Engineer: The target is an archaeal ribosomal-protein-alanine N-acetyltransferase: MHINRVCLPENYTDYFFVDLHRRFPETFIVAEEDGQVVGYIMCRIELGFSNFGFSGLTKKGHIVSIAVLPEHQRKGIGHALITKAMEGMKLYKAKQCFLEVRVTNMQAINLYKKLGFQVTKTIRNYYADGEDAYVMSVKL

The starting nanobody, numbered sequentially along its chain, is: QVQLVESGGGLVQAGGSLRLSCAASGFTFPIRFAAWYRQAPGKEREWVAAIDLILDEIKYADSVKGRFTISRDNAKNTVYLQMNSLKPEDTAVYYCYVNDLFEYWGQGTQVTVSA

Predicted starting complex, target first:
């Protein structure tokens, strides 16, 4: 509960989180330090257009939410969460992984680039305050 | 309880038109992606048209491009496939696919195009 309130700016219902965990447990990963949850990643598998060109529909892993407690950031926890989630996405036959990120979030963008993600699209005014999002994608 | 109800299939002569509907009900979250698939006898299921409502994108399979149009009515929570200039090769069972946070498939509707 506390980590959701601190780390998740969006207030999703509890059944939403339970349903994602129930459907895609291998892509819902928590990070623990000394028995305490310090970060999480929450994903789904969906059909959609390839982010890399004019193929037909493809199965994609979508990172819906990722957060690490502020005092535990910059310790490689985000990198580990994404790596483990992508391993899980492969179990569901996903061919690529993608996410949305604020165009001004250079720390996150740099992390995703180190993981092999590239910007594949820009969505104008995606966030409530009018900020654009990059769609960043990587092949699995 | 989510339900997808397809309608609008039937028998039509080559060159004719049909409009398929996929009425979605019981969804808690807005639809994010919708697609029409088809499966002819003895063949694998293939997609024909899709709409991504988050990215504001529409795409078609090459075999139907220029003849089919996917659209949706948010007020009715319904996705449509307008099929024009139909060919015998379009004969198939047509399936609606929809996702919000989860994916759903309809039962299918038969389209038969006679020469």
């Amino acid at each position: 509960m506390h980590i959701n309130r601190v780390c998740l700016p969006e207030n999703y219902t509890d059944y939403f989180f339970v349903d994602l965990h129930r459907r895609f447990p291998e892509t819902f990963i928590v990070a623990e330090e000394d028995g305490q949850v310090v970060g999480y990643i929450m994903c789904r598998i969906e059909l959609g257009f390839s982010n890399f060109g004019f193929s037909g529909l493809t199965k994609k892993g979508h990172i819906v939410s990722i957060a690490v407690l502020p005092e535990h950031q910059r310790k490689g926890i985000g990198h580990a969460l994404i790596t483990k989630a992508m391993e899980g996405m492969k179990l569901y036959k996903a061919k690529q992984c993608f996410l949305e990120v604020r165009v001004t979030n250079m720390q996150a963008i740099n992390l995703y680039k180190k993981l092999g993600f590239q910007v594949t699209k820009t969505i104008r005014n995606y966030y409530a305050d009018g900020e654009d999002a990059y769609v960043m994608s990587v092949k699995l | 309880q989510v339900q997808l109800v397809e309608s609008g299939g039937g028998l039509v002569q080559a060159g004719g038109s049909l409009r398929l509907s996929c009425a979605a009900s019981g969804f808690t979250f807005p639809i994010r992606f919708a697609a029409w698939y088809r499966q002819a006898p003895g063949k694998e299921r293939e997609w024909v048209a899709a709409i991504d409502l988050i990215l504001d994108e529409i795409k078609y399979a090459d075999s139907v491009k220029g003849r089919f149009t996917i659209s949706r009515d948010n007020a009715k929570n319904t996705v449509y496939l307008q099929m024009n200039s139909l060919k015998p090769e379009d004969t198939a069972v047509y399936y609606c696919y929809v996702n919000d946070l989860f994916e759903y498939w309809g039962q299918g509707t038969q389209v038969t195009v006679s020469a």

Analyst: All structures and binding effects discussed here are computed predictions, not measurements.

Engineer: K59R changes a CDR2 lysine that rests against target Phe49. Does it disrupt the binder's association with the target?

Analyst: No, predicted association is about the same, so the starting design remains the parent. Arg59 keeps the Phe49 contact and adds a hydrogen bond to the backbone of target Phe54, without evident benefit.

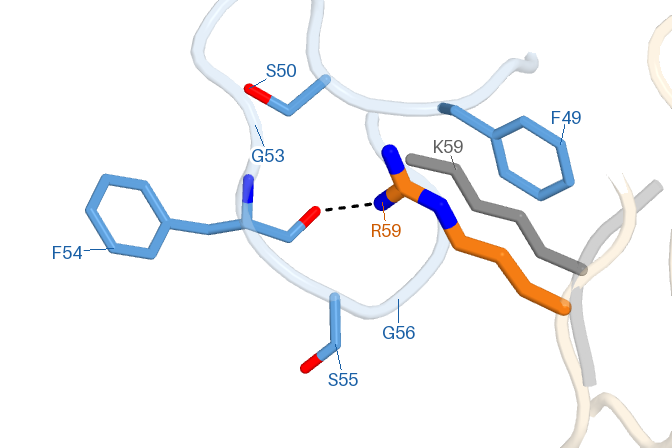
K59R near target Phe49 and Phe54, with the old side chain gray, the new one orange and target residues blue. Only one of the repeated predictions is pictured each time, with dashes for its possible hydrogen bonds; the text follows the consensus of the predictions, so the two can differ.

Engineer: Binder Phe33, in CDR1, lies against target Leu47, Gly48, Phe49 and Leu57. Give me a call on F33Y: keep, cut, or indifferent?

Analyst: Cut; predicted binding worsens sharply. No reliable bound arrangement emerges. This largely nonpolar patch may lack room or a partner for the added hydroxyl.

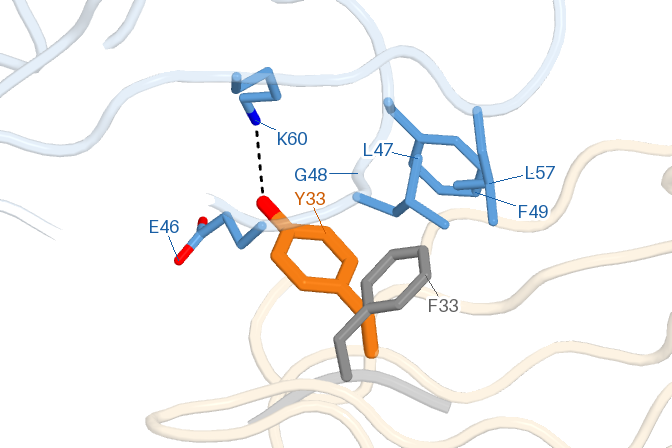
F33Y beside target Leu47, Gly48, Phe49 and Leu57.

Engineer: Binder Leu101, in CDR3, touches Phe16 on a target helix. Choose one label for L101Y: beneficial, detrimental, or neutral.

Analyst: Beneficial, as predicted binding improves, and this variant becomes the parent. Tyr101 reaches target Arg44 and Val64 as well as Phe16, which binder Phe102 now also touches. The larger ring probably fills space that leucine leaves open.

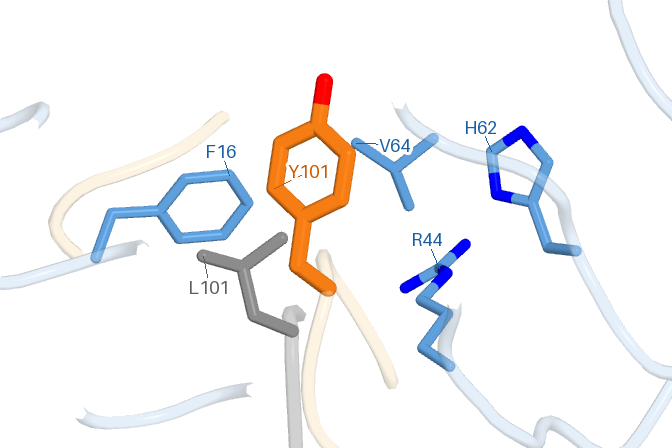
L101Y among target Phe16, Arg44 and Val64.

Engineer: Binder Glu57, in CDR2, contacts target Phe49 and forms a salt bridge with target Lys121. Does E57F disrupt association?

Analyst: Yes, modelled association weakens. Phe57 still meets Phe49 but cannot pair with the lysine, suggesting that the charge is worth more here than a ring.

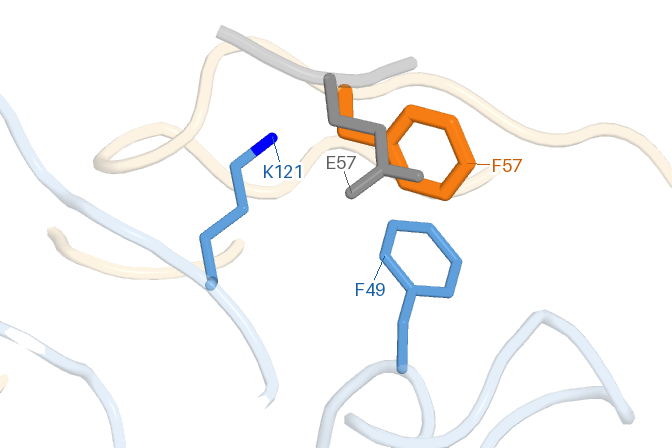
E57F with target Phe49 and Lys121.

Engineer: Binder Asn99, in CDR3, hydrogen-bonds to the backbone of target Leu47. Keep, cut, or indifferent on N99D?

Analyst: Keep; computed binding improves, and N99D joins L101Y in the parent. Asp99 trades that bond for a salt bridge with target Arg44. The pairing apparently outweighs the nearby negative charge of target Glu46 and other losses: binder Asp100's backbone bond to Arg44, and binder Phe102's contacts with target Leu20 and Arg23.

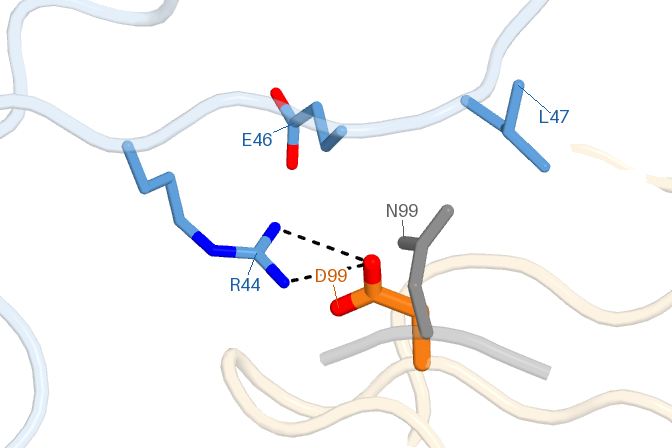
N99D near target Arg44, Glu46 and Leu47.

Engineer: Binder Ala50, in CDR2, sits against target Phe49. Is A50V beneficial, detrimental, or neutral?

Analyst: Strongly detrimental in the prediction. The binder cannot be placed with confidence, so I can only infer that branched valine crowds a spot where a methyl group fits.

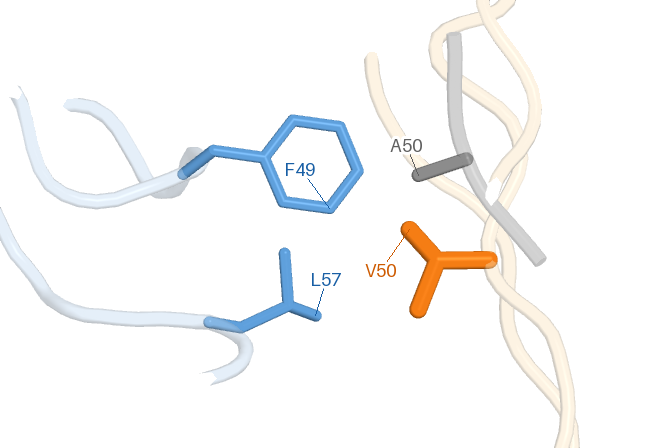
A50V beside target Phe49 and Leu57.

Engineer: I54W and F102R come together. In CDR2, Ile54 touches target Ile123; in CDR3, Phe102 touches target Tyr15, Phe16 and Asp19. Does the pair disrupt association?

Analyst: Yes, predicted association is badly disrupted. Trp54 meets target Tyr126, while Arg102 pairs with Asp19 but loses the aromatic contacts and approaches the target's positive Arg22 and Arg23. Binder Lys59 gains a bond to target Phe54's backbone, and binder Glu103 a salt bridge to Arg23, but binder Tyr101 stops packing against target Arg44. Neither edit can be blamed alone.

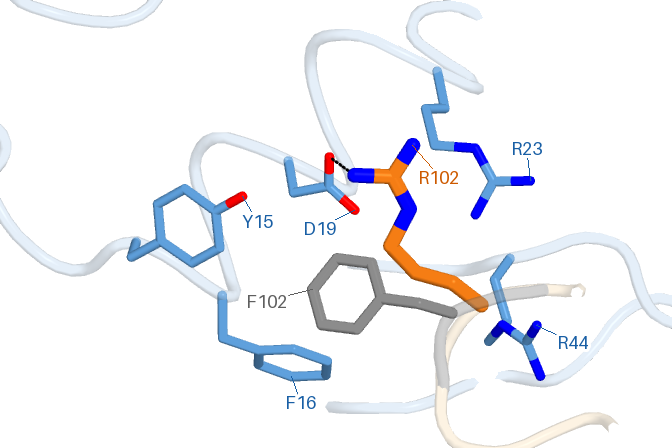
F102R near target Tyr15, Phe16, Asp19 and Arg23.

Engineer: Binder Asp52, in CDR2, leans on target Phe49. What is your call on D52T: keep, cut, or indifferent?

Analyst: Cut; expected binding is much worse. Thr52 retains Phe49, binder Arg32 gains a salt bridge to target Glu46, and binder Lys59 bonds to target Phe54's backbone. These contacts do not explain the loss.

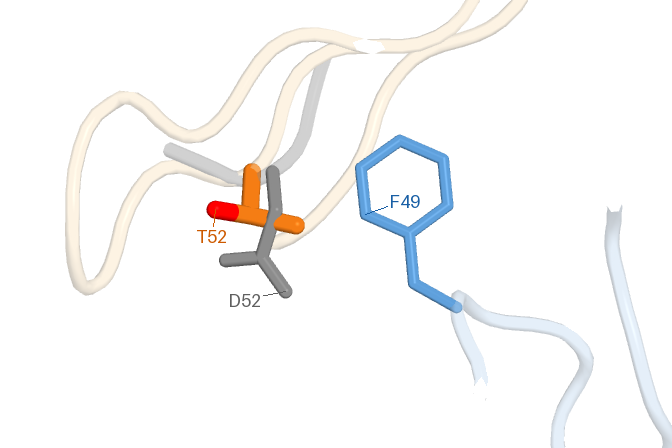
D52T next to target Phe49.

Engineer: In CDR2, Ile54 contacts target Ile123, and Leu55 contacts target Lys121 and Ile123. Label I54T with L55W: beneficial, detrimental, or neutral.

Analyst: Detrimental, by a large predicted margin. Thr54 has no lasting contact, and Trp55 keeps only Ile123. Reduced nonpolar packing on this target strand is a plausible cause, though the edits' effects cannot be separated.

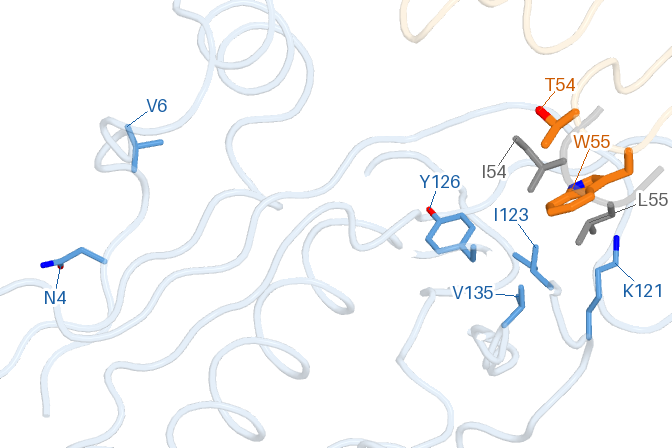
I54T and L55W near target Lys121, Ile123 and Tyr126.

Engineer: Binder Phe33 now touches target Gly48, Phe49 and Leu57, and binder Asp52 shares Phe49. Does F33L with D52Y disrupt association?

Analyst: Yes, computed association suffers severely, and no trustworthy complex emerges. Removing one ring and adding another may spoil the fit around Phe49, but either edit could be responsible.

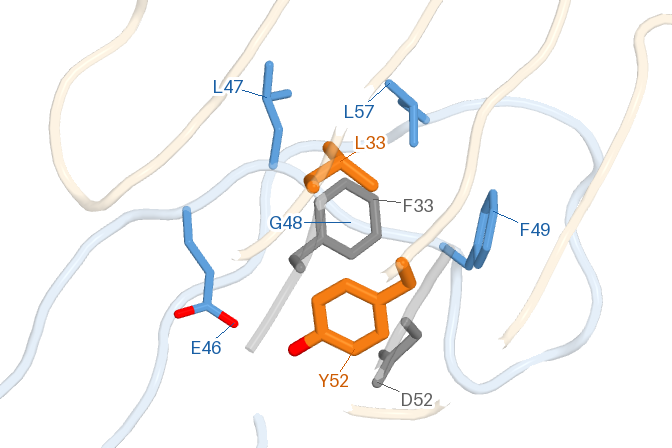
F33L and D52Y around target Gly48, Phe49 and Leu57.

Engineer: Binder Tyr101 packs against target Phe16 and Arg44, and its backbone hydrogen-bonds to Arg44. Keep, cut, or indifferent on the reversion Y101L?

Analyst: Cut; predicted binding falls steeply. Leucine preserves the Phe16 contact and the backbone bond but loses the packing against Arg44, which points to that packing as the ring's contribution.

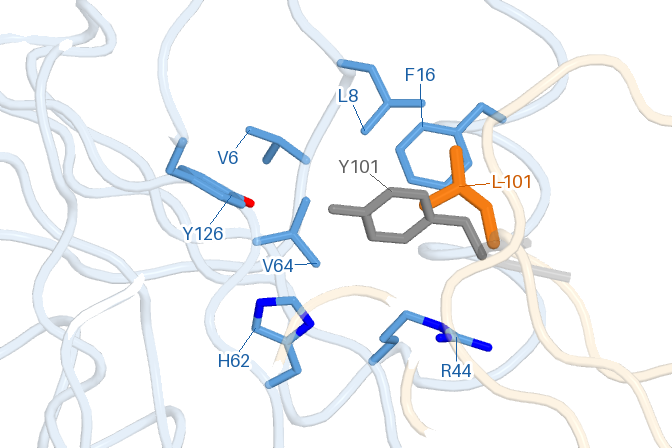
Y101L among target Phe16, Arg44, His62 and Val64.

Engineer: In this parent, Arg32 of CDR1 forms a salt bridge with target Glu100. Is R32Q beneficial, detrimental, or neutral?

Analyst: Detrimental to modelled binding. Gln32 finds no stable partner on the target, so the missing charge pair is the likely cost.

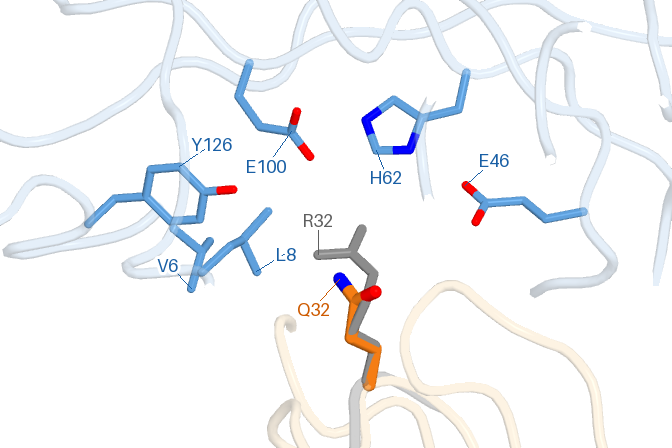
R32Q near target Glu46, His62 and Glu100.

Engineer: F33Y comes up again, now in the parent carrying N99D and L101Y, where Phe33 meets target Gly48, Phe49 and Leu57. Does it disrupt association?

Analyst: Yes, predicted association is again far weaker, with no dependable placement. The apparent intolerance of the hydroxyl persists despite the CDR3 edits.

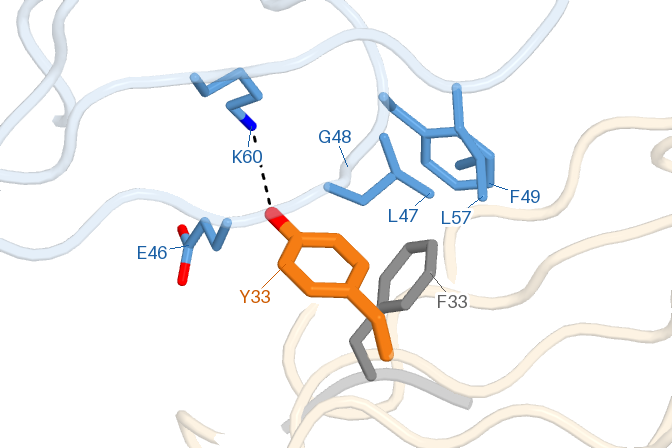
F33Y with target Gly48, Phe49 and Leu57.

Engineer: Binder Lys59 touches target Phe49, and binder Phe102 touches target Tyr15, Phe16 and Asp19. Give me a call on K59E with F102R: keep, cut, or indifferent?

Analyst: Keep; predicted binding improves, and both edits enter the parent. Glu59 lies against target Phe49 and Phe54 and hydrogen-bonds to target Gly56's backbone. Arg102 forms a salt bridge with Asp19, though target Arg23 is close. Binder Tyr37 loses its contact with target Leu57, while binder Asp99 no longer sits near target Glu46. Either edit could supply the gain. Since F102R is tolerated here, I54W becomes the likelier culprit in the earlier pair.

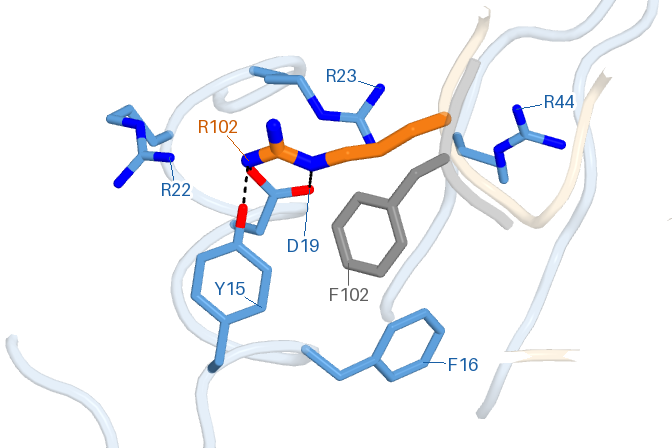
F102R beside target Phe16, Asp19, Arg22 and Arg23.

Engineer: Binder Asp52 still rests on target Phe49. Choose a label for D52S: beneficial, detrimental, or neutral.

Analyst: Detrimental, with a large predicted loss. Serine keeps the Phe49 contact, as threonine does, and binder Glu59 adds one with target Ser55, so contacts again offer no explanation. Perhaps aspartate's carboxylate helps shape CDR2.

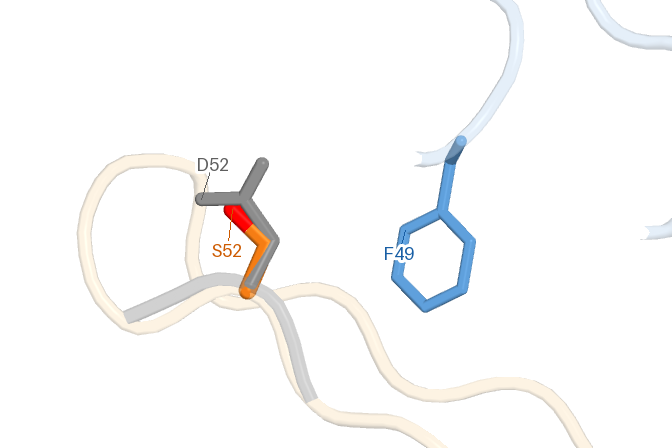
D52S next to target Phe49.

Engineer: Binder Asp99 pairs with target Arg44. Binder Tyr101 packs against target Phe16 and Arg44, and its backbone bonds to target Arg23 and Arg44. Does D99E with Y101W disrupt association?

Analyst: Yes, expected association weakens. Those contacts all survive, Glu99 adds a bond to target Leu47's backbone, and Trp101 reaches target His62 and Val64. The added contacts do not account for the decline; one or both larger side chains may fit with strain.

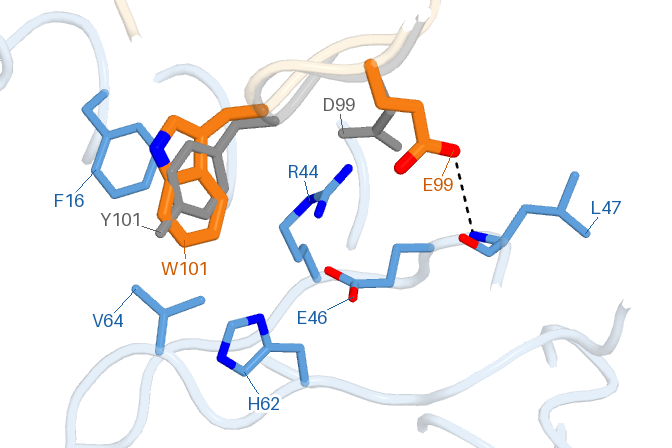
D99E and Y101W among target Phe16, Arg44, Leu47, His62 and Val64.

Engineer: Binder Ile54 now only grazes target Ile123 and Tyr126. Keep, cut, or indifferent on I54V?

Analyst: Indifferent; predicted binding is essentially flat, and the parent stays. Valine brushes the same residues, so the missing carbon probably contributes little.

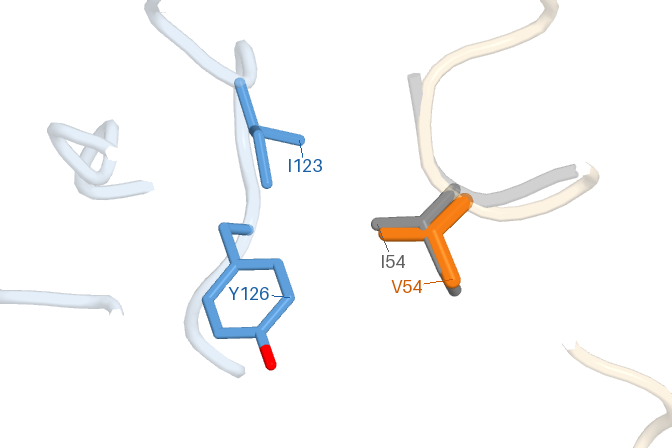
I54V near target Ile123 and Tyr126.

Engineer: Which design comes out best overall?

Analyst: The one carrying K59E, N99D, L101Y and F102R. It is predicted to bind far better than the start, with a confidently modelled interface. Its sequence is: QVQLVESGGGLVQAGGSLRLSCAASGFTFPIRFAAWYRQAPGKEREWVAAIDLILDEIEYADSVKGRFTISRDNAKNTVYLQMNSLKPEDTAVYYCYVDDYREYWGQGTQVTVSA

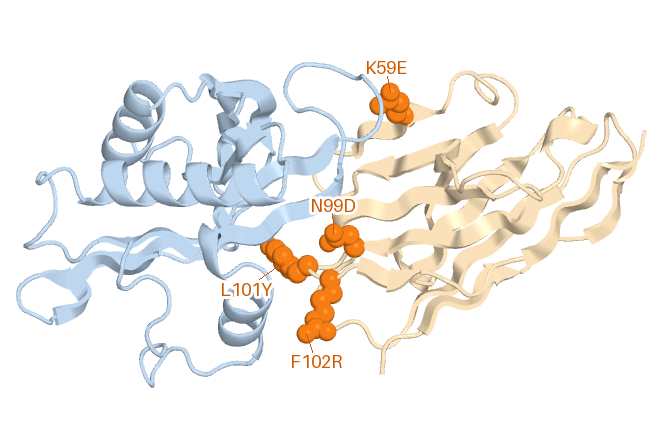
The final complex, with the target pale blue, the binder pale orange and side chains changed from the start as orange spheres.

Engineer: What does this target want from a binder?

Analyst: The predictions favor a close fit around the target loop bearing Phe49 and Leu57. The binder supplies phenylalanine at 33, small alanine at 50 and aspartate at 52, alongside framework Trp47, whose importance is untested. At target Arg44, they favor an aspartate at binder position 99 for charge pairing and a tyrosine at 101 that also covers target Phe16.

They also favor keeping binder Glu57 opposite target Lys121, arginine at binder position 32, and probably binder Leu55 against target Ile123. Binder Glu59 and Arg102, facing the target's loop and its Asp19 respectively, are supported only as a pair. Binder position 54 accepts isoleucine or valine.

On these predictions, avoid a hydroxyl on the binder's ring at 33, extra bulk at 50, replacing Asp52, returning to leucine at 101, removing the charges at 32 or 57, and enlarging 99 and 101 together. Extra contacts alone do not ensure better predicted binding.